Interviewer: The target is the 4-hydroxyphenylacetate 3-monooxygenase reductase component from Pasteurellaceae.

Target sequence: MVTQQEFRNAMAHLTAPVNIITTTGQFGTVGLTVSAVCSVTDSPPTVLMCINQSSELHDIIANNGLVCINILNSEQQELALHFANMKDSTMAERLAWDIWSINEKGLPILTEAVANLEGRIVNQHQMGSHSVFMVEIDDIQINSQAALGYFNRQFHTLPHL

Starting minibinder: GREEILGALEEGIDRLAAAKQAVRDYKARNADKDDGDPDYARELRRLVAIREAARAALRKVGQRAMEEDIPEDPLLRALEVMQ

Co-folded model of the target and the binder:
Amino acid sequence: MVTQQEFRNAMAHLTAPVNIITTTGQFGTVGLTVSAVCSVTDSPPTVLMCINQSSELHDIIANNGLVCINILNSEQQELALHFANMKDSTMAERLAWDIWSINEKGLPILTEAVANLEGRIVNQHQMGSHSVFMVEIDDIQINSQAALGYFNRQFHTLPHL
Amino acid sequence: GREEILGALEEGIDRLAAAKQAVRDYKARNADKDDGDPDYARELRRLVAIREAARAALRKVGQRAMEEDIPEDPLLRALEVMQ
Repeated sequence: MVTQQEFRNAMAHLTAPVNIITTTGQFGTVGLTVSAVCSVTDSPPTVLMCINQSSELHDIIANNGLVCINILNSEQQELALHFANMKDSTMAERLAWDIWSINEKGLPILTEAVANLEGRIVNQHQMGSHSVFMVEIDDIQINSQAALGYFNRQFHTLPHL
Repeated sequence: GREEILGALEEGIDRLAAAKQAVRDYKARNADKDDGDPDYARELRRLVAIREAARAALRKVGQRAMEEDIPEDPLLRALEVMQ
């Protein structure tokens, strides 16, 4: 039988982007660092994102239903650590930093991200410890540059060639 | 040293995971209540305070581990549980 440690070791070798998911709405404005984001289909444009149900932000994201997936550039590792609660900042401080553009619905959009995918949660499926959210994308901004990657339990620069 | 940091990470992971579970369990047992119930609100604040103290302690150890370049499995587990 595959152990949790064997599985985590294998998944450490699946190279992933690093994202900050932002949301706003009736349940508050928050952000969360997530690496489990994947394209599903382009018809309609849909991604999935996986969020641990034990995260205190899980229900806020799920109930607001409005999200931005902010794909981080290679110089935004510290930002990823802040939104993973690895630094001594509060959510209020992070959301007050001069790095956000606020859209017409109050959604924080990361201004120097490689890309911003604004969307709505259209489906949710629970799998063990996590929820899989299907997000239909309504608006996209792209600023092509070197991206922040995660591989073998470390952050890496993914060069813009 | 390295062994002390890894041990502190494991201990902190367990404490934070337990504190997070305690908050989830309490909310589940009292799903019909809200902040208008003073006994519920008081106990929830107590449990949340314990969780936040555990989170702050683990963050401090995690920051030391990163400063000492110890990218071990326990550090990654700590990052995961902090959210």

Designer: All structures and outcomes here are computed predictions, with nothing measured in a lab.

Interviewer: What happens with serine in place of the binder's Lys60 and leucine in place of its Met82?

Designer: Predicted affinity is about the same, so the starting design remains the current lead. Position 60 has no steady contact either way. Leucine keeps the backbone hydrogen bond to target Asn85 but stops resting on target Met86, suggesting that this packing is dispensable.

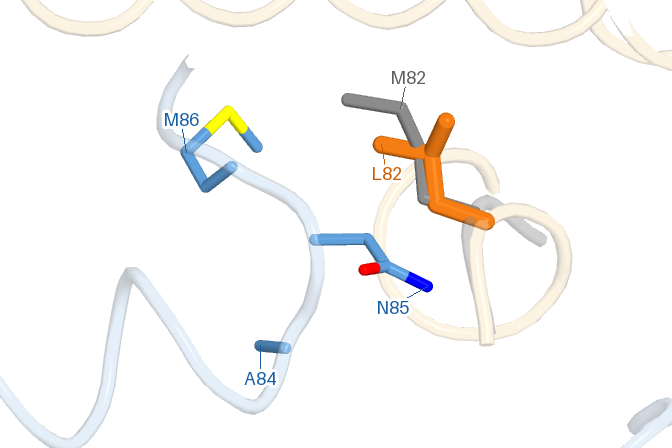
Leucine (orange) in place of Met82 (gray), with target Ala84, Asn85 and Met86 (blue). In every panel, a dashed line is a polar contact in that particular model; the text counts only contacts that most of the models share.

Interviewer: And tyrosine in place of Pro71, with aspartate in place of Glu72?

Designer: Predicted binding is far stronger, and both replacements enter the current lead. In this binder loop, proline only grazes the target, whereas tyrosine lies against target Gln154. Asp72 brushes target Arg153, where glutamate has no steady contact. The ring's broad surface or a freer backbone may help, but neither replacement is tested alone.

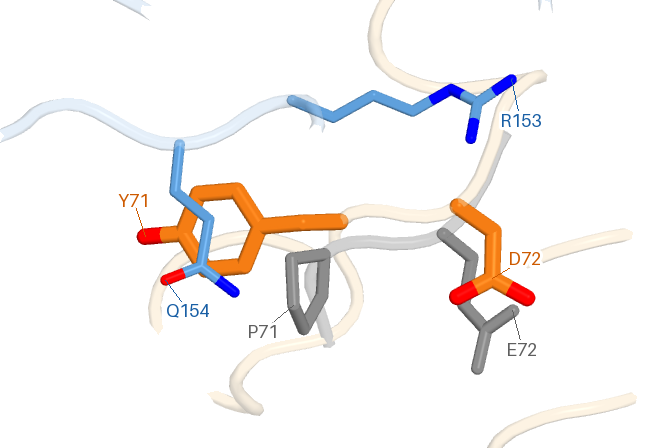
Tyrosine in place of Pro71 and aspartate in place of Glu72, with target Arg153 and Gln154.

Interviewer: What about threonine in place of Lys20 and isoleucine in place of Gln63?

Designer: This mutant ranks far lower and cannot be placed reliably on the target. Lys20, in the binder's first helix, and Gln63, in its second, hydrogen-bond to the target backbone at Ser54 and Met86 respectively. Threonine may be too short, and isoleucine's side chain cannot hydrogen-bond.

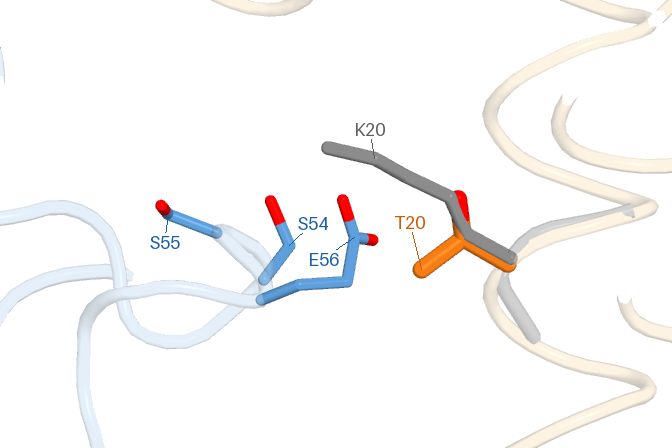
Threonine in place of Lys20, overlaid on the earlier pose, with target Ser54, Ser55 and Glu56.

Interviewer: How does aspartate in place of both Leu76 and Glu80 fare?

Designer: Predicted affinity rises, and this mutant becomes the current lead. In the binder's third helix, Leu76 simply rests on target Tyr150. Aspartate hydrogen-bonds to that tyrosine and forms a salt bridge with target Arg153. Asp80 hydrogen-bonds to target Asn52, which the longer glutamate hardly touches. Short acidic side chains seem to suit this polar patch.

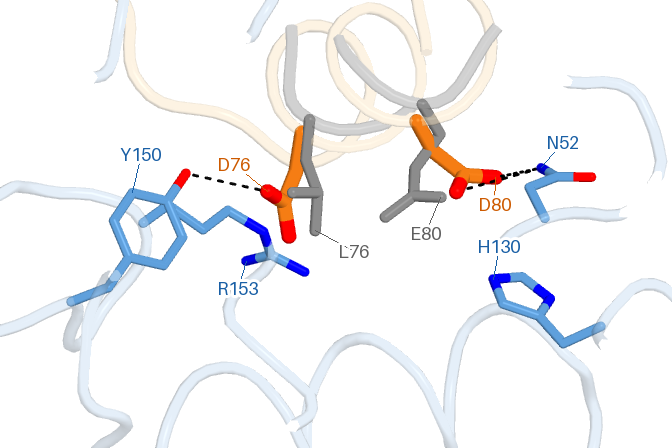
Aspartate in place of Leu76 and Glu80, with target Asn52, His130, Tyr150 and Arg153.

Interviewer: And valine in place of Met66, with phenylalanine in place of Leu79?

Designer: Predicted binding is weaker. The binder's Met66 spans target Leu81 and Met86, while valine reaches only Leu81. Phenylalanine keeps leucine's contact with target Met86 and adds Leu81 and Ala84, yet the pair still loses ground. Binder Gln83 also loses its hydrogen bond to target Thr33.

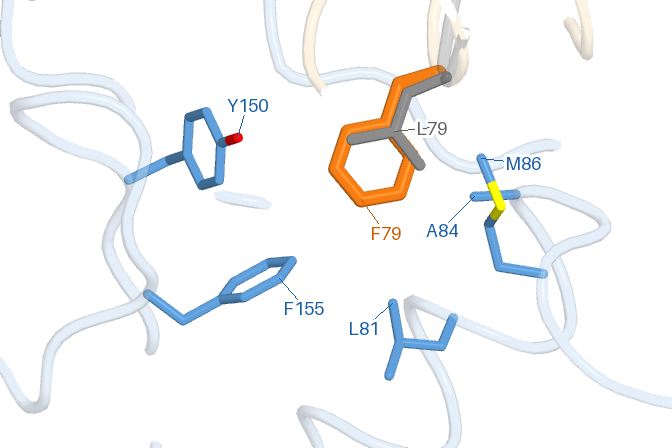
Phenylalanine in place of Leu79, with target Leu81, Ala84 and Met86.

Interviewer: What comes of glutamate in place of Lys20 and methionine in place of Arg59?

Designer: Predicted affinity falls sharply. Glutamate still bonds to the side chain of target Ser54, but no longer to its backbone. Methionine lies along the target loop from Met86 to Asp88 without arginine's hydrogen bonds to the backbone of Asn85 and Lys87. Both replacements remove donors for backbone carbonyls, a plausible cause.

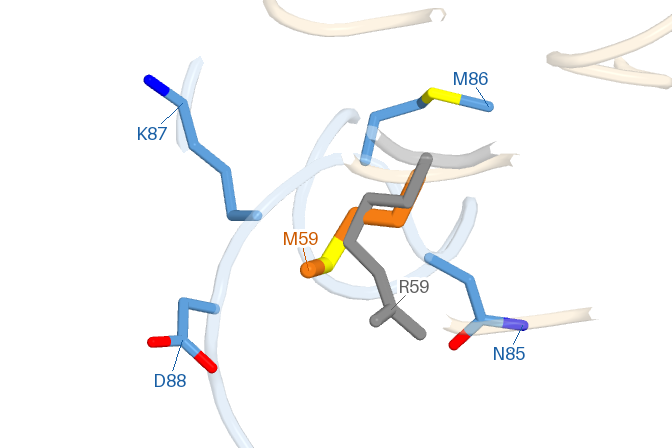
Methionine in place of Arg59, with target Asn85, Met86, Lys87 and Asp88.

Interviewer: And histidine in place of Lys20, with lysine in place of Arg77?

Designer: That ranks far lower. Histidine touches target Ser54 but makes neither of lysine's hydrogen bonds to it. Binder position 77 still holds a positive charge against target Arg8, so I suspect position 20, though the pair leaves that unproven.

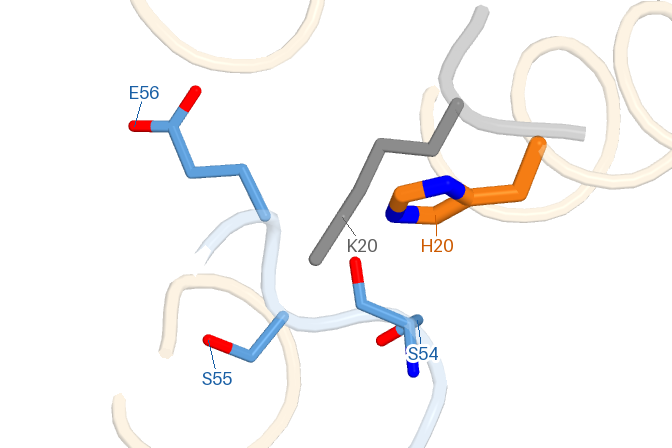
Histidine in place of Lys20, with target Ser54, Ser55 and Glu56.

Interviewer: What about arginine in place of Lys20 and threonine in place of Arg55?

Designer: Predicted binding is essentially unchanged, and the current lead stays. Arginine, another long, positive donor, preserves the hydrogen bonds to target Ser54 and adds a salt bridge to target Glu56. Threonine gives up Arg55's bridge to that same glutamate, so the effects may cancel.

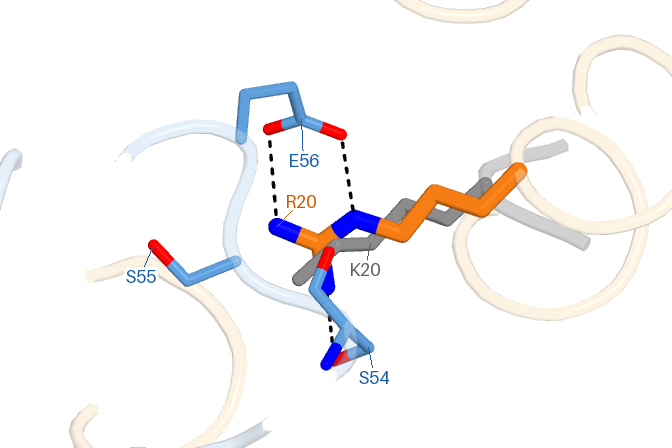
Arginine in place of Lys20, with target Ser54, Ser55 and Glu56.

Interviewer: And valine in place of Arg55, with tyrosine in place of Asp80?

Designer: Predicted affinity falls. Valine cannot form the salt bridge to target Glu56, and tyrosine only skims target Asn52 and His130, losing aspartate's hydrogen bond to Asn52. Either lost polar contact could matter.

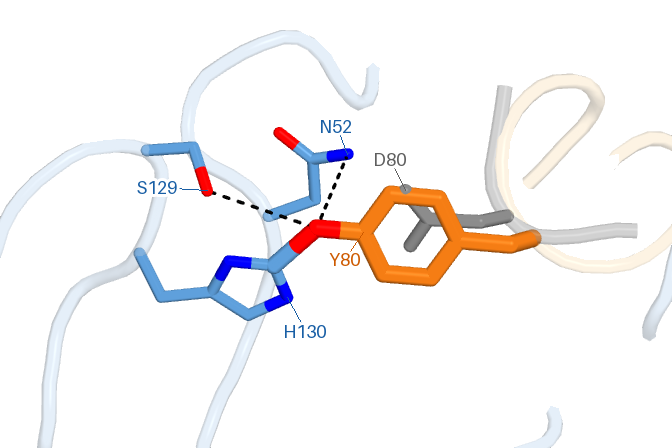
Tyrosine in place of Asp80, with target Asn52, Ser129 and His130.

Interviewer: How about aspartate in place of Arg59 and tyrosine in place of Met82?

Designer: The mutant ranks far lower, with no trustworthy placement to read contacts from. In the current lead, Arg59 donates hydrogen bonds to the target backbone at Asn85 and Lys87, and Met82 sits against that same asparagine. Aspartate cannot supply those bonds, and tyrosine's ring may fit poorly.

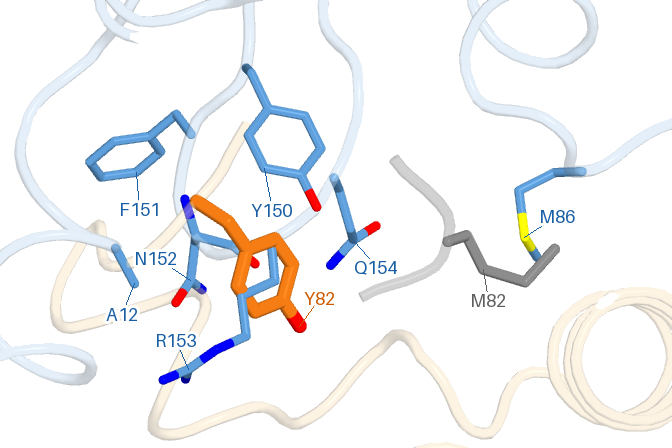
Tyrosine in place of Met82, overlaid on the earlier pose, with target Met86, Tyr150 and Arg153.

Interviewer: What does phenylalanine in place of both Gln63 and Gln83 do?

Designer: Predicted binding is much weaker. The binder loses hydrogen bonds to the target backbone, from position 63 to Met86 and from position 83 to Thr33. Its new terminal ring touches a broad target patch including Leu32, Leu57 and Met91, but that packing apparently cannot compensate.

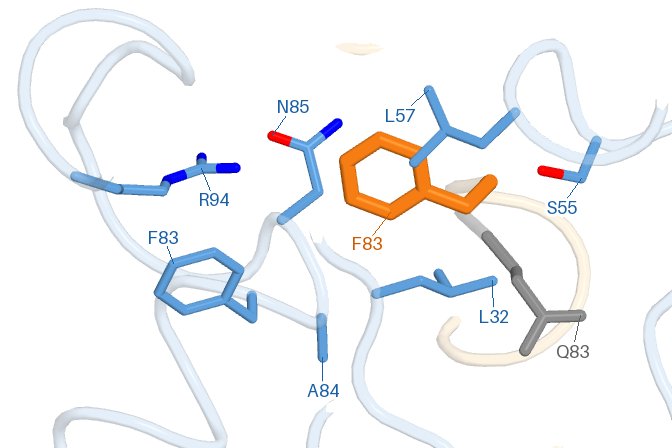
Phenylalanine in place of Gln83, with target Leu32, Leu57, Phe83 and Ala84.

Interviewer: And lysine in place of Arg55, with asparagine in place of Tyr71?

Designer: It ranks about level, so neither is kept. Lysine maintains the salt bridge to target Glu56. Asparagine, like tyrosine, lies against target Gln154, and it also meets Arg153, which suggests that binder position 71 does not need a ring.

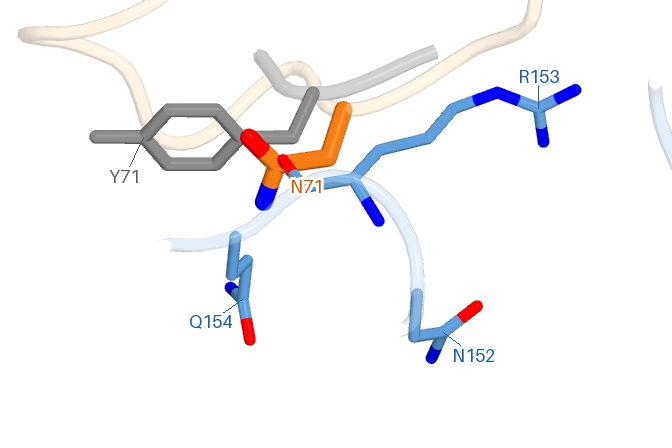
Asparagine in place of Tyr71, with target Asn152, Arg153 and Gln154.

Interviewer: What about asparagine in place of Lys20 and tyrosine in place of Gln63?

Designer: Predicted affinity falls steeply, and the binder's placement becomes uncertain. The hydrogen bonds to target Ser54 and Met86 are again at stake. Both new side chains can donate such bonds, so reach and geometry probably matter too.

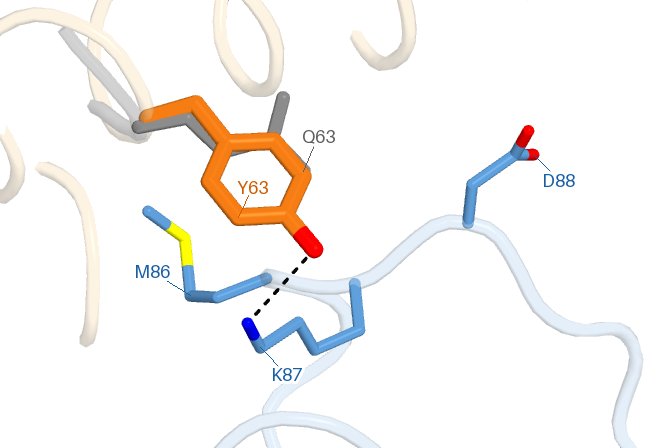
Tyrosine in place of Gln63, with target Met86, Lys87 and Asp88.

Interviewer: And tyrosine in place of both Asp72 and Asp76?

Designer: This ranks far lower, without a dependable model of the complex. Binder Asp72 only brushes target Arg153, but Asp76 pairs with its charge and hydrogen-bonds to target Tyr150. Losing that salt bridge may hurt, as may the bulk of two rings.

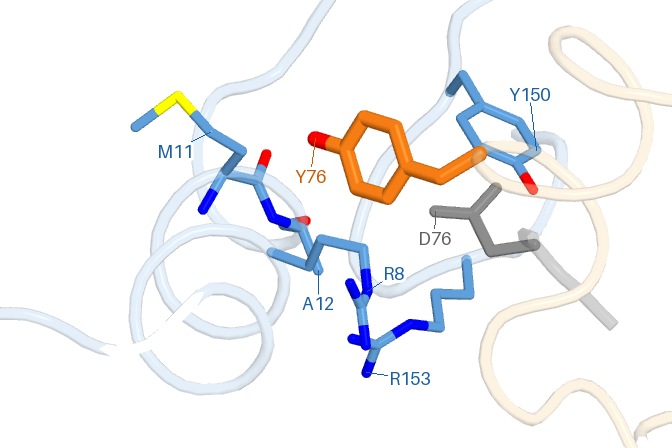
Tyrosine in place of Asp76, overlaid on the earlier pose, with target Arg8, Tyr150 and Arg153.

Interviewer: How does proline in place of Tyr71 fare alongside tyrosine in place of Asp76?

Designer: Predicted binding is weaker. Proline keeps the contact with target Gln154. The binder's Tyr76 lies against target Arg8, Tyr150 and Arg153 but lacks aspartate's hydrogen bond and salt bridge, which looks like the costlier change.

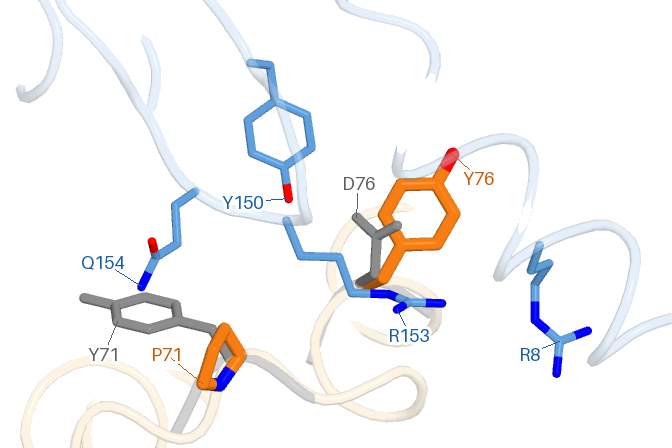
Tyrosine in place of Asp76 and proline in place of Tyr71, with target Arg8, Tyr150, Arg153 and Gln154.

Interviewer: What about tyrosine in place of Asp73 and phenylalanine in place of Leu79?

Designer: Predicted affinity holds roughly steady, and the current lead stands. Tyrosine trades salt bridges with target Arg8 and Arg153 for packing against Gln5 and Arg8. Binder Asp76 gives up its bonds to target Tyr150 and Arg153 and, along with binder Asp80, pairs with Arg8, perhaps compensating. Phenylalanine again covers target Leu81, Ala84 and Met86. Its apparent tolerance here hints that the earlier drop came from valine at binder position 66.

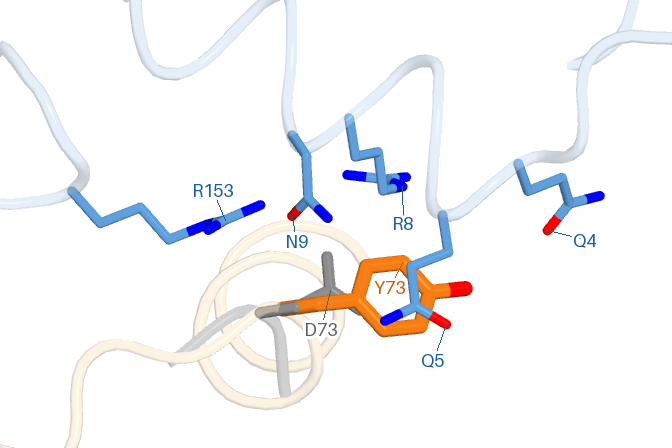
Tyrosine in place of Asp73, with target Gln5, Arg8 and Arg153.

Interviewer: And proline in place of Tyr71, with leucine in place of Asp76?

Designer: The mutant ranks far lower and has no reliable docked position. Leucine cannot make aspartate's polar bonds to target Tyr150 and Arg153, and alongside Pro71 it fares worse than tyrosine does. Yet the starting binder docks with both Pro71 and Leu76, so the contacts don't fully explain this.

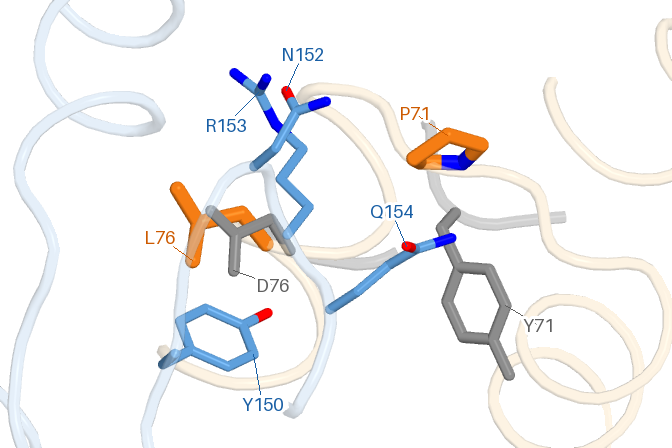
Leucine in place of Asp76 and proline in place of Tyr71, with target Tyr150, Arg153 and Gln154.

Interviewer: Which design ranks highest overall?

Designer: The one carrying Tyr71, Asp72, Asp76 and Asp80, with predicted binding far stronger than the start.

Final sequence: GREEILGALEEGIDRLAAAKQAVRDYKARNADKDDGDPDYARELRRLVAIREAARAALRKVGQRAMEEDIYDDPLDRALDVMQ

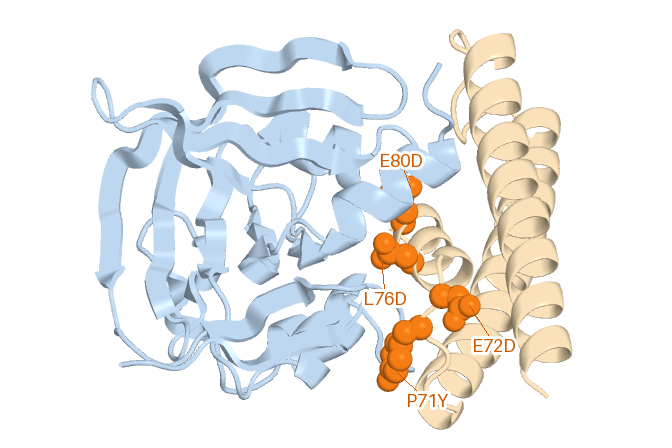
The whole final complex, with the target pale blue, the binder pale orange and side chains that differ from the start as orange spheres.

Interviewer: So what does this target want from a binder?

Designer: The predictions favor short acidic side chains on the binder's third helix, with Asp76 facing target Tyr150 and Arg153, and Asp80 facing target Asn52. They also favor contact with target Gln154 from binder position 71, where tyrosine or asparagine appears to serve.

Elsewhere they favor long donors that reach the target's backbone: lysine or arginine at binder position 20 for target Ser54, arginine at 59 for Asn85 and Lys87, and glutamine at 63 for Met86 and perhaps at 83 for Thr33. A positive charge near target Glu56 seems worth keeping, as does binder Met66 across target Leu81 and Met86.

The main thing to avoid is trading those hydrogen bonds for hydrophobic bulk or for side chains too short to reach, since extra packing often accompanies a lower rank. Because the replacements come in pairs, each single-position preference remains an inference.